A nanobody against a DUF302 domain-containing protein

The surface covered by this nanobody lay on a DUF302 domain-containing protein from Bacillota. It was mostly helical, mixing hydrophobic side chains with glutamates and lysines, and it extended onto neighbouring strands and loops. All structures and changes in binding described here came from computation, and none was measured.

Target: MKEDKAMLFVKKSECSVKTCAHFLKEVLKKRKIPIFAVYDHGENAKTVGMEMPETIVIVFGNPSIGTKLMLENAAIALELPLKIAIWEEDQHTYVATNRLLPLAERYGICEVEILQQMEKLVEELVWLTAMQKRSLC

Starting nanobody: QLQLVESGGGLVQAGGSLRLSCTASGSYDVIGWFRQGPGKEREFVAVIFVPSGTKYYVDSVKGRFTISRDNAKNTLYLQMNSLKSEDTAVYYCAAGFFSGEPGDWYWGKGTRVTVSS

Here is the predicted structure of the unmutated complex.
Amino acid sequence: MKEDKAMLFVKKSECSVKTCAHFLKEVLKKRKIPIFAVYDHGENAKTVGMEMPETIVIVFGNPSIGTKLMLENAAIALELPLKIAIWEEDQHTYVATNRLLPLAERYGICEVEILQQMEKLVEELVWLTAMQKRSLC
Amino acid sequence: QLQLVESGGGLVQAGGSLRLSCTASGSYDVIGWFRQGPGKEREFVAVIFVPSGTKYYVDSVKGRFTISRDNAKNTLYLQMNSLKSEDTAVYYCAAGFFSGEPGDWYWGKGTRVTVSS
Repeated sequence: MKEDKAMLFVKKSECSVKTCAHFLKEVLKKRKIPIFAVYDHGENAKTVGMEMPETIVIVFGNPSIGTKLMLENAAIALELPLKIAIWEEDQHTYVATNRLLPLAERYGICEVEILQQMEKLVEELVWLTAMQKRSLC
Repeated sequence: QLQLVESGGGLVQAGGSLRLSCTASGSYDVIGWFRQGPGKEREFVAVIFVPSGTKYYVDSVKGRFTISRDNAKNTLYLQMNSLKSEDTAVYYCAAGFFSGEPGDWYWGKGTRVTVSS
């Protein structure tokens, strides 16, 4: 798999896409982080008669933090809320998120520390989700 | 490279308490404890994520074990209370980096904990 270290944070998991997605949803619930949407792209493809490897996107975040960023530049709404994608490729599961720090320059965000904190949260969530093994769960 | 040295293992009666320590020689993104009981695979016990300070425990130790860290001493602790015979194991300190693969841990040599009935 190609990796763009400047733009993506991607980790491989030994668990299935559905197991990773379930675990991430449970972690977000326990941390009281709102889940805004869950996109099951595999199921969506079936509605138009197509097949694809399992692919799920979980959309989540804290509205108060997102609002602060959008008050600086409303265009950053294109990048929010936070998202984690979980997909199957070549019989492996991948868990990924976009890096957030590049958004400071792109959107002229002065509150860079907000983006740093958000990035640490999503990196932790990706790493934790991807490490799901029998010995960790 | 990162060195992890555990201490504090010993013999304790069921219902007793014990505190494990792990001194690290460098930085990490996540650090925690694993254990390996007789004839069993190494299993997760508890971890701290350094950026957030968030802690995770395996269900069997929740409410009994407390993981903590002293930044000044770069030392990780596991306070183990209400110990059970099932807690008998070699306890390993383990550290990881977000740049590395999940599950690729740097390991200490372990410290033995024996819980007698």

Numbering is sequential along each chain and follows no antibody scheme. The target's helices supplied V27, K30, K120, E123, E124, W127, L128 and M131, and its strands supplied F9 to K12 and Y94. Each mutant was made from, and compared with, the best nanobody so far, called the current lead. All substitutions were in the binder.

1. F49N with S99E came out far behind the starting design in the prediction. Binder F49 had rested against target E124, W127 and L128, while S99 only grazed target K11. The mutant could not be placed reliably on the target. Trading a well-packed ring for a small amide was a plausible cause, although the new glutamate may have contributed.

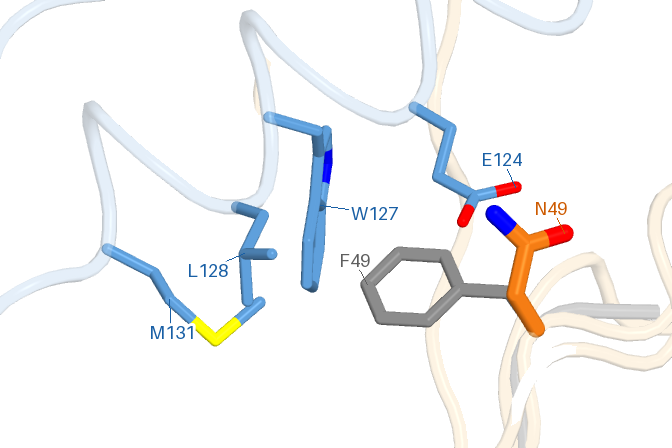
F49N overlaid on the earlier pose, with the old side chain gray, the new one orange, and target E124, W127, L128 and M131 blue. Throughout, dashed lines are the polar contacts of just the one model drawn; only those that persist from model to model count as bonds in the text.

2. Y56F with G100F was predicted to bind far more weakly. Binder Y56 had hydrogen-bonded to target R31 and touched L128, and the G100 backbone had bonded to target K11 and W127. No dependable binding geometry emerged. Phenylalanine removed a hydroxyl at one position and added considerable bulk at the other, and either could have mattered.

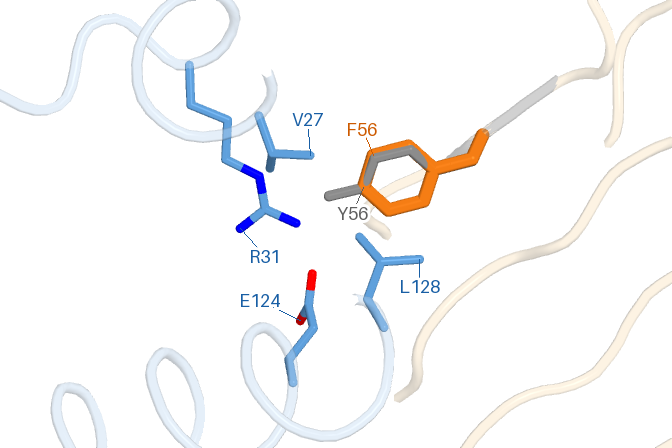
Y56F overlaid on the earlier pose, near target V27, R31, E124 and L128.

3. With F97R and G100S, predicted binding was stronger, and this mutant became the current lead. Both positions kept their backbone hydrogen bonds, 97 to target W127 and 100 to target K11 and W127. Such bonds can survive a change of side chain, but the unchanged contacts did not explain the gain.

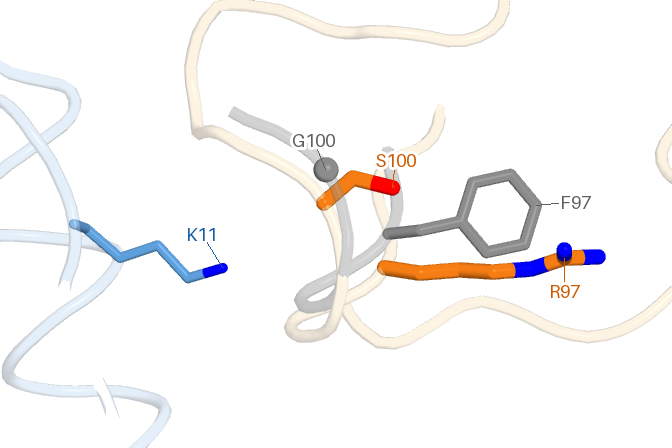
F97R and G100S beside target K11.

4. F49I and F98I made the modelled interaction much weaker. Both rings had lain against target E124 and W127, with binder F49 also reaching target L128 and binder F98 reaching target F9 and E123. The mutant's placement was uncertain. Isoleucine is hydrophobic but branched and smaller, so hydrophobicity alone seemed insufficient at one or both positions.

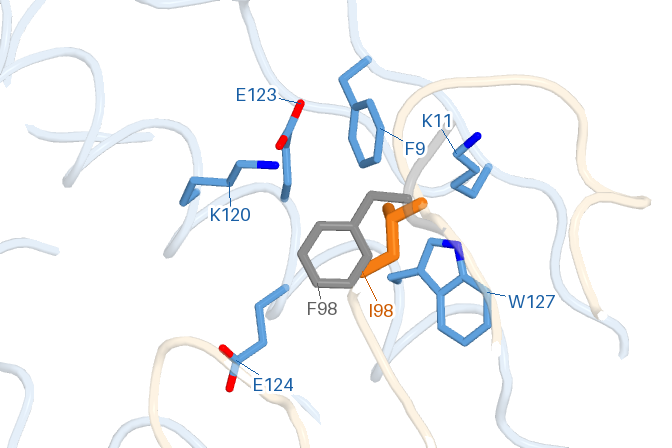
F98I overlaid on the earlier pose, near target F9, E123, E124 and W127.

5. F49H with F98M fell far behind in the prediction. The same two phenylalanines beside target W127 were replaced, and again no credible complex resulted. Histidine offered a more polar ring and methionine a flexible chain, which together apparently could not reproduce the original packing.

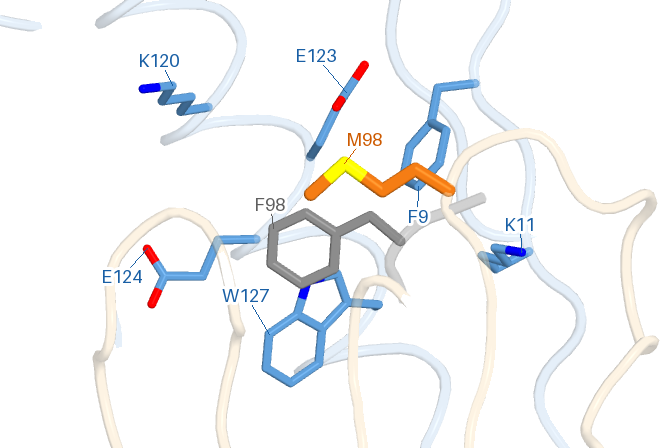
F98M with target F9, K11, E123, E124 and W127.

6. T54S with F98N came out ahead in the prediction and was carried forward. Binder N98 stayed against target F9 and hydrogen-bonded to E123 and W127, plausibly because an amide can both donate to a carboxylate and accept from an indole NH. Position 54 left target R31 and just brushed E124. The whole nanobody also shifted: its V47 met target M131, its Y56 gave up the R31 bond and touched target F23, and its R97 backbone switched from target W127 to K11. Binder S100 lost its bond to W127. Neither substitution could be credited alone.

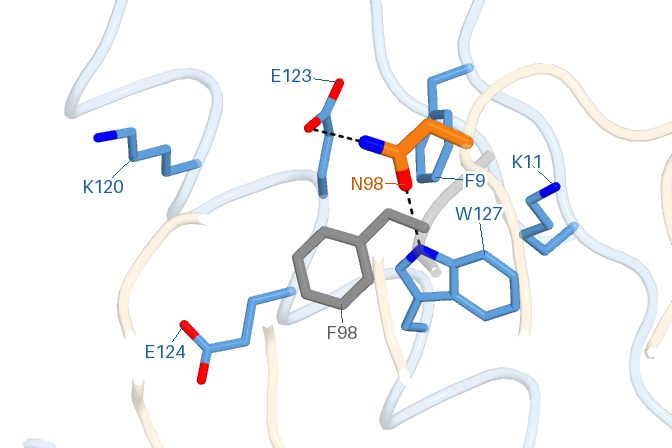
F98N with target F9, K11, E123, E124 and W127.

7. G96S with S100G was expected to hurt binding. Binder S96 pressed against target W127, which glycine had hardly reached, while position 100 lost its backbone bond to target K11. Binder S54 gained a bond to target E124. Crowding at the tryptophan or loosening at the strand may have outweighed that addition.

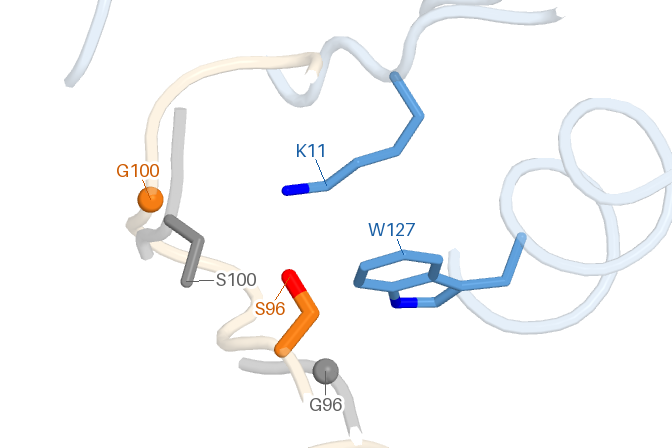
G96S and S100G beside target K11 and W127.

8. For S52G with G96A, predicted binding was weaker. Binder A96 now leaned on target W127, position 52 exchanged a marginal contact with target E124 for one with K120, and binder P51 came away from K120. New hydrogen bonds from binder S54 and N98 did not compensate. Both side chains tried at 96 had accompanied a loss, suggesting that glycine suited this spot.

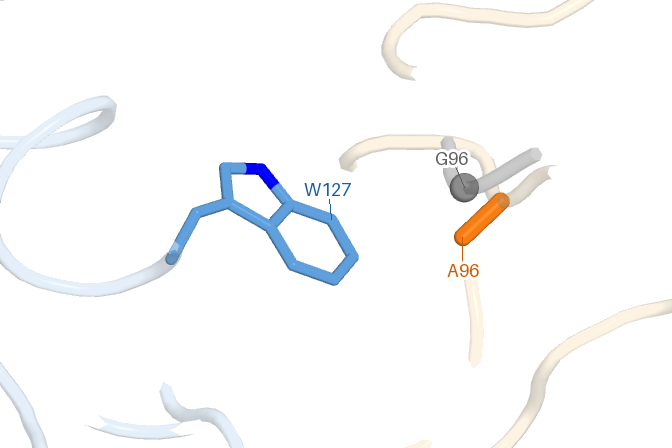
G96A beside target W127.

9. S52R with N98D was predicted to bind more weakly. Binder R52 turned a marginal contact with target E124 into a salt bridge, but it also approached the target's positive R31. Binder D98 kept the bond to target W127 while placing a negative charge beside E123, where asparagine had made a hydrogen bond. Repulsion at either site probably offset the salt bridge.

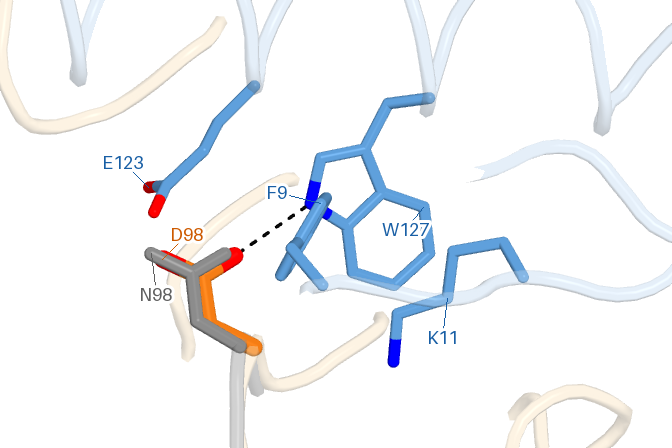
N98D with target F9, K11, E123 and W127.

10. The modelled interaction got much weaker with Y56T and P102G. Binder Y56 had packed against target F23 and L128, whereas threonine scarcely reached the surface. Binder P102 had nestled against target V10, K11 and Y94, and glycine offered only a backbone bond to K12. The nanobody shifted, drawing its F44 and V47 off target M131 and bringing its R42 near the like-charged target K133. Lost packing seemed the likeliest explanation.

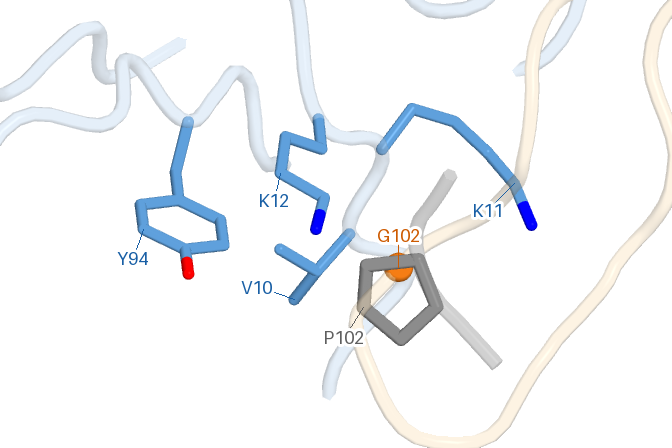
P102G with target V10, K11, K12 and Y94.

11. V30S with S52G came out far behind in the prediction. Binder V30 had supplied a nonpolar contact with target W127, while S52 only skimmed target E124. The mutant had no trustworthy placement. Serine may have been a poor partner for the indole, though glycine at 52 could also have loosened its loop.

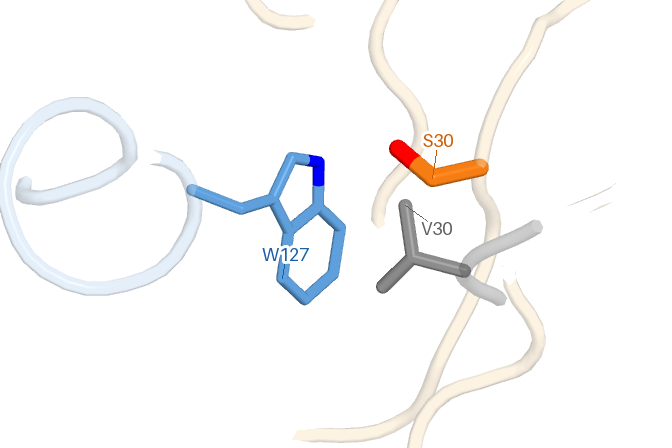
V30S beside target W127.

12. Y56M with W105V was expected to hurt greatly. Methionine touched target R31 in place of F23 and L128, and valine kept target M131 but no longer reached W127. As the nanobody moved, its F49 lost target L128 and its F44 and V47 lost M131. The cost therefore appeared to spread across the hydrophobic patch.

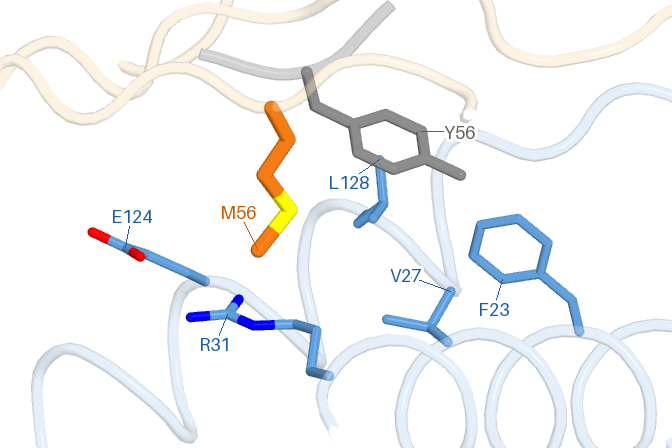
Y56M with target F23, V27, R31 and L128.

13. S100G with W105L was predicted to bind more tightly and became the current lead. Leucine retained target W127 while giving up M131, which binder V30 now touched. Binder G100 kept the backbone bond to target K11, and binder S54 gained a bond to target E124. S100G had also appeared in mutant 7, so the partner substitution probably mattered to these opposite outcomes.

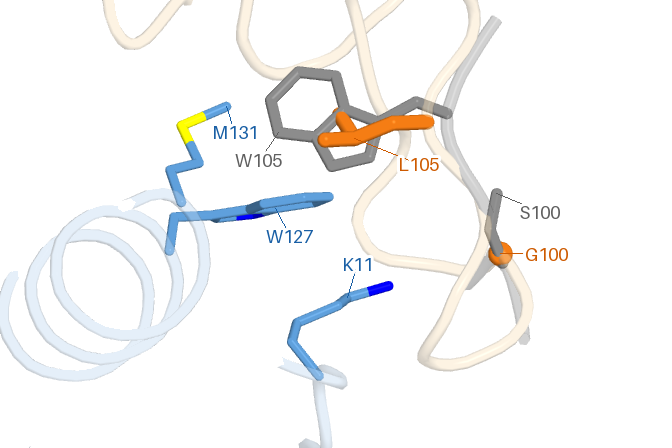
W105L and S100G with target K11, W127 and M131.

14. Predicted binding was far weaker for P51W with N98F. Tryptophan kept target K120 and added Q117, while F98 packed broadly but forfeited the amide's bonds to target E123 and W127. The nanobody shifted, separating its V30 and V47 from target M131 and its S54 from target E124. The larger rings apparently gained local contact at the expense of the overall fit.

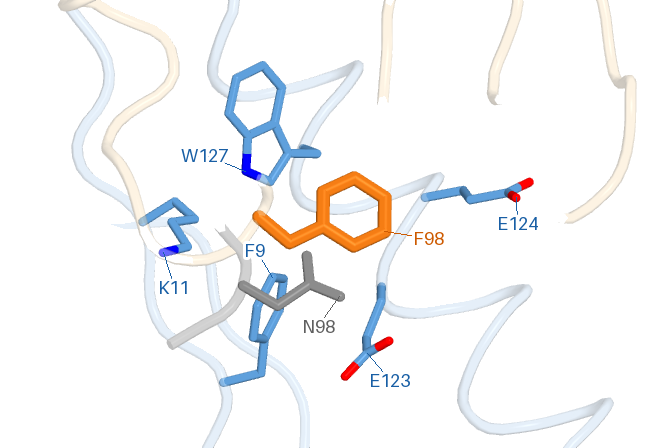
N98F with target F9, E123, E124 and W127.

15. S52T with N98S came out behind in the prediction. Binder T52 preserved the bond to target E124 that S52 made in the current lead, and also touched target K120. Binder S98 still met target F9 but bonded to neither E123 nor W127. Serine was probably too short to do the amide's job.

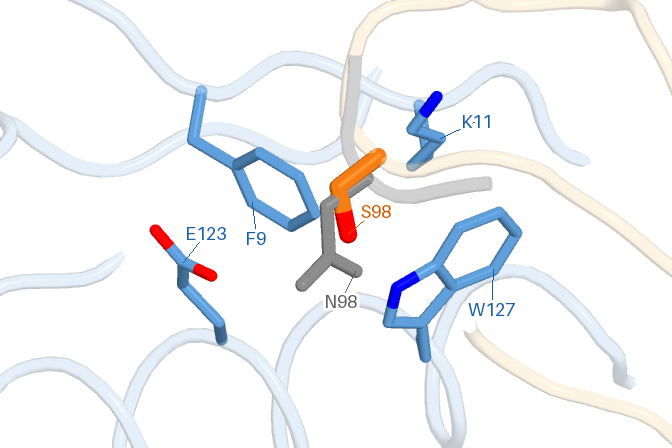
N98S with target F9, K11, E123 and W127.

16. With Y56I and N98I, the modelled interaction became far weaker. In the current lead, binder Y56 lay against target V27 and L128, and N98 bonded to target E123 and W127. The mutant could not be positioned with confidence. Isoleucine has neither a flat ring nor a polar side-chain group, so both sites may have suffered.

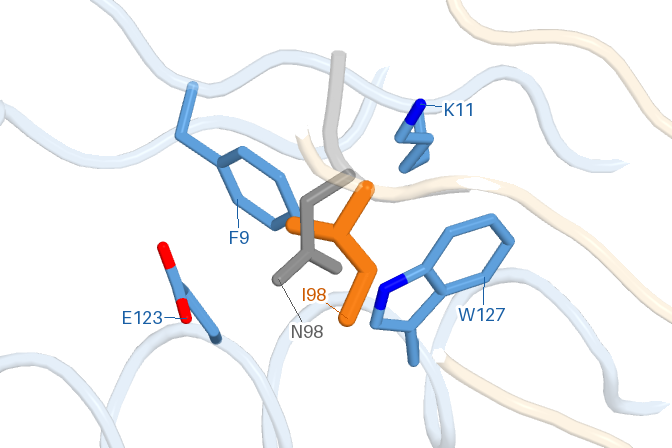
N98I overlaid on the earlier pose, near target F9, K11, E123 and W127.

17. F49K with S52Q was predicted to bind much more weakly. Both original residues had contacted target E124, and F49 had also covered target W127 and L128. No reliable arrangement was found. Lysine might seem a natural partner for E124, but its charge was probably ill suited to those hydrophobic neighbours.

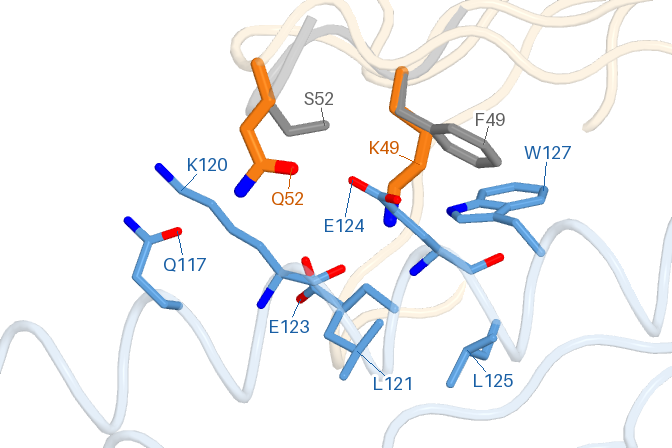
F49K and S52Q overlaid on the earlier pose, near target K120, E123, E124 and W127.

18. N98F with G100L fell far behind in the prediction. Position 98 lost target F9 and its side-chain hydrogen bonds, and instead touched W127 and bonded to K11 through its backbone. Binder L100 kept its own bond to K11, but binder R97 lost that partner, and binder E101 lost a salt bridge to target K5. New contacts from binder E101 and P102 apparently did not repay these losses.

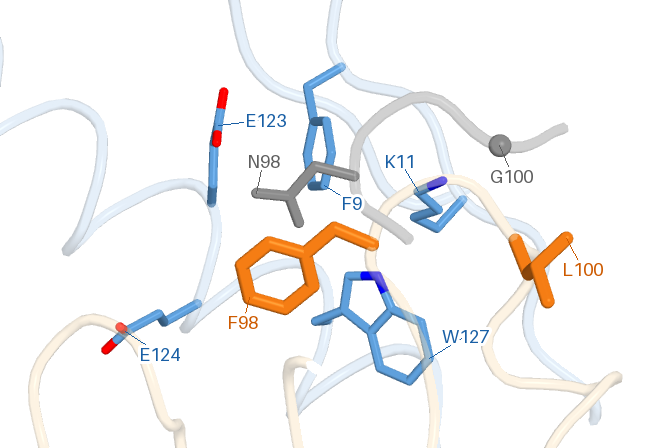
N98F and G100L with target F9, K11, E123 and W127.

The best design overall was mutant 13, which carried T54S, F97R, F98N and W105L, with position 100 back at glycine. It came out far ahead of the start in the prediction, and its interface was modelled with moderate confidence.

Final nanobody: QLQLVESGGGLVQAGGSLRLSCTASGSYDVIGWFRQGPGKEREFVAVIFVPSGSKYYVDSVKGRFTISRDNAKNTLYLQMNSLKSEDTAVYYCAAGRNSGEPGDLYWGKGTRVTVSS

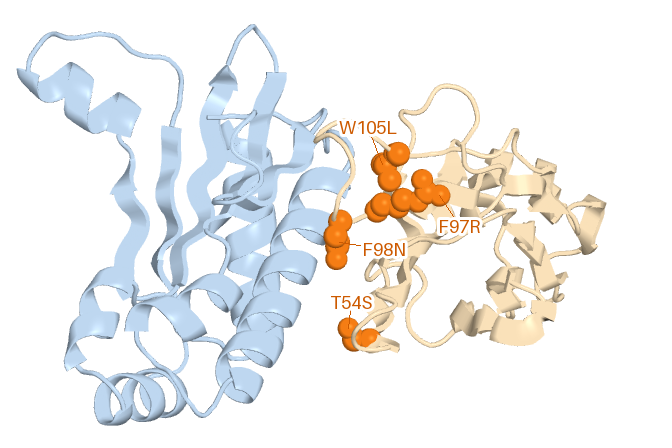
The final complex, with the target pale blue, the binder pale orange and the side chains that differ from the start as orange spheres.

The predictions favored a binder that covered target W127, L128 and M131 with nonpolar side chains: valines at 30 and 47, aromatic rings at 49 and 56, and leucine at 105. Beside this patch they favored small, neutral hydrogen-bonding residues, with asparagine at 98 for target E123 and W127 and serines at 52 and 54 for target E124. Along the target's strand, the preferred design held K11 through the backbones of its R97 and G100 and packed its P102 against target V10, K11 and Y94.

Because substitutions came in pairs, these single-position preferences remained inferences. With that caution, the predictions argued against replacing binder F49 or Y56, adding a side chain at 96, putting bulky residues at 51 or 100, and setting an acidic residue next to target E123.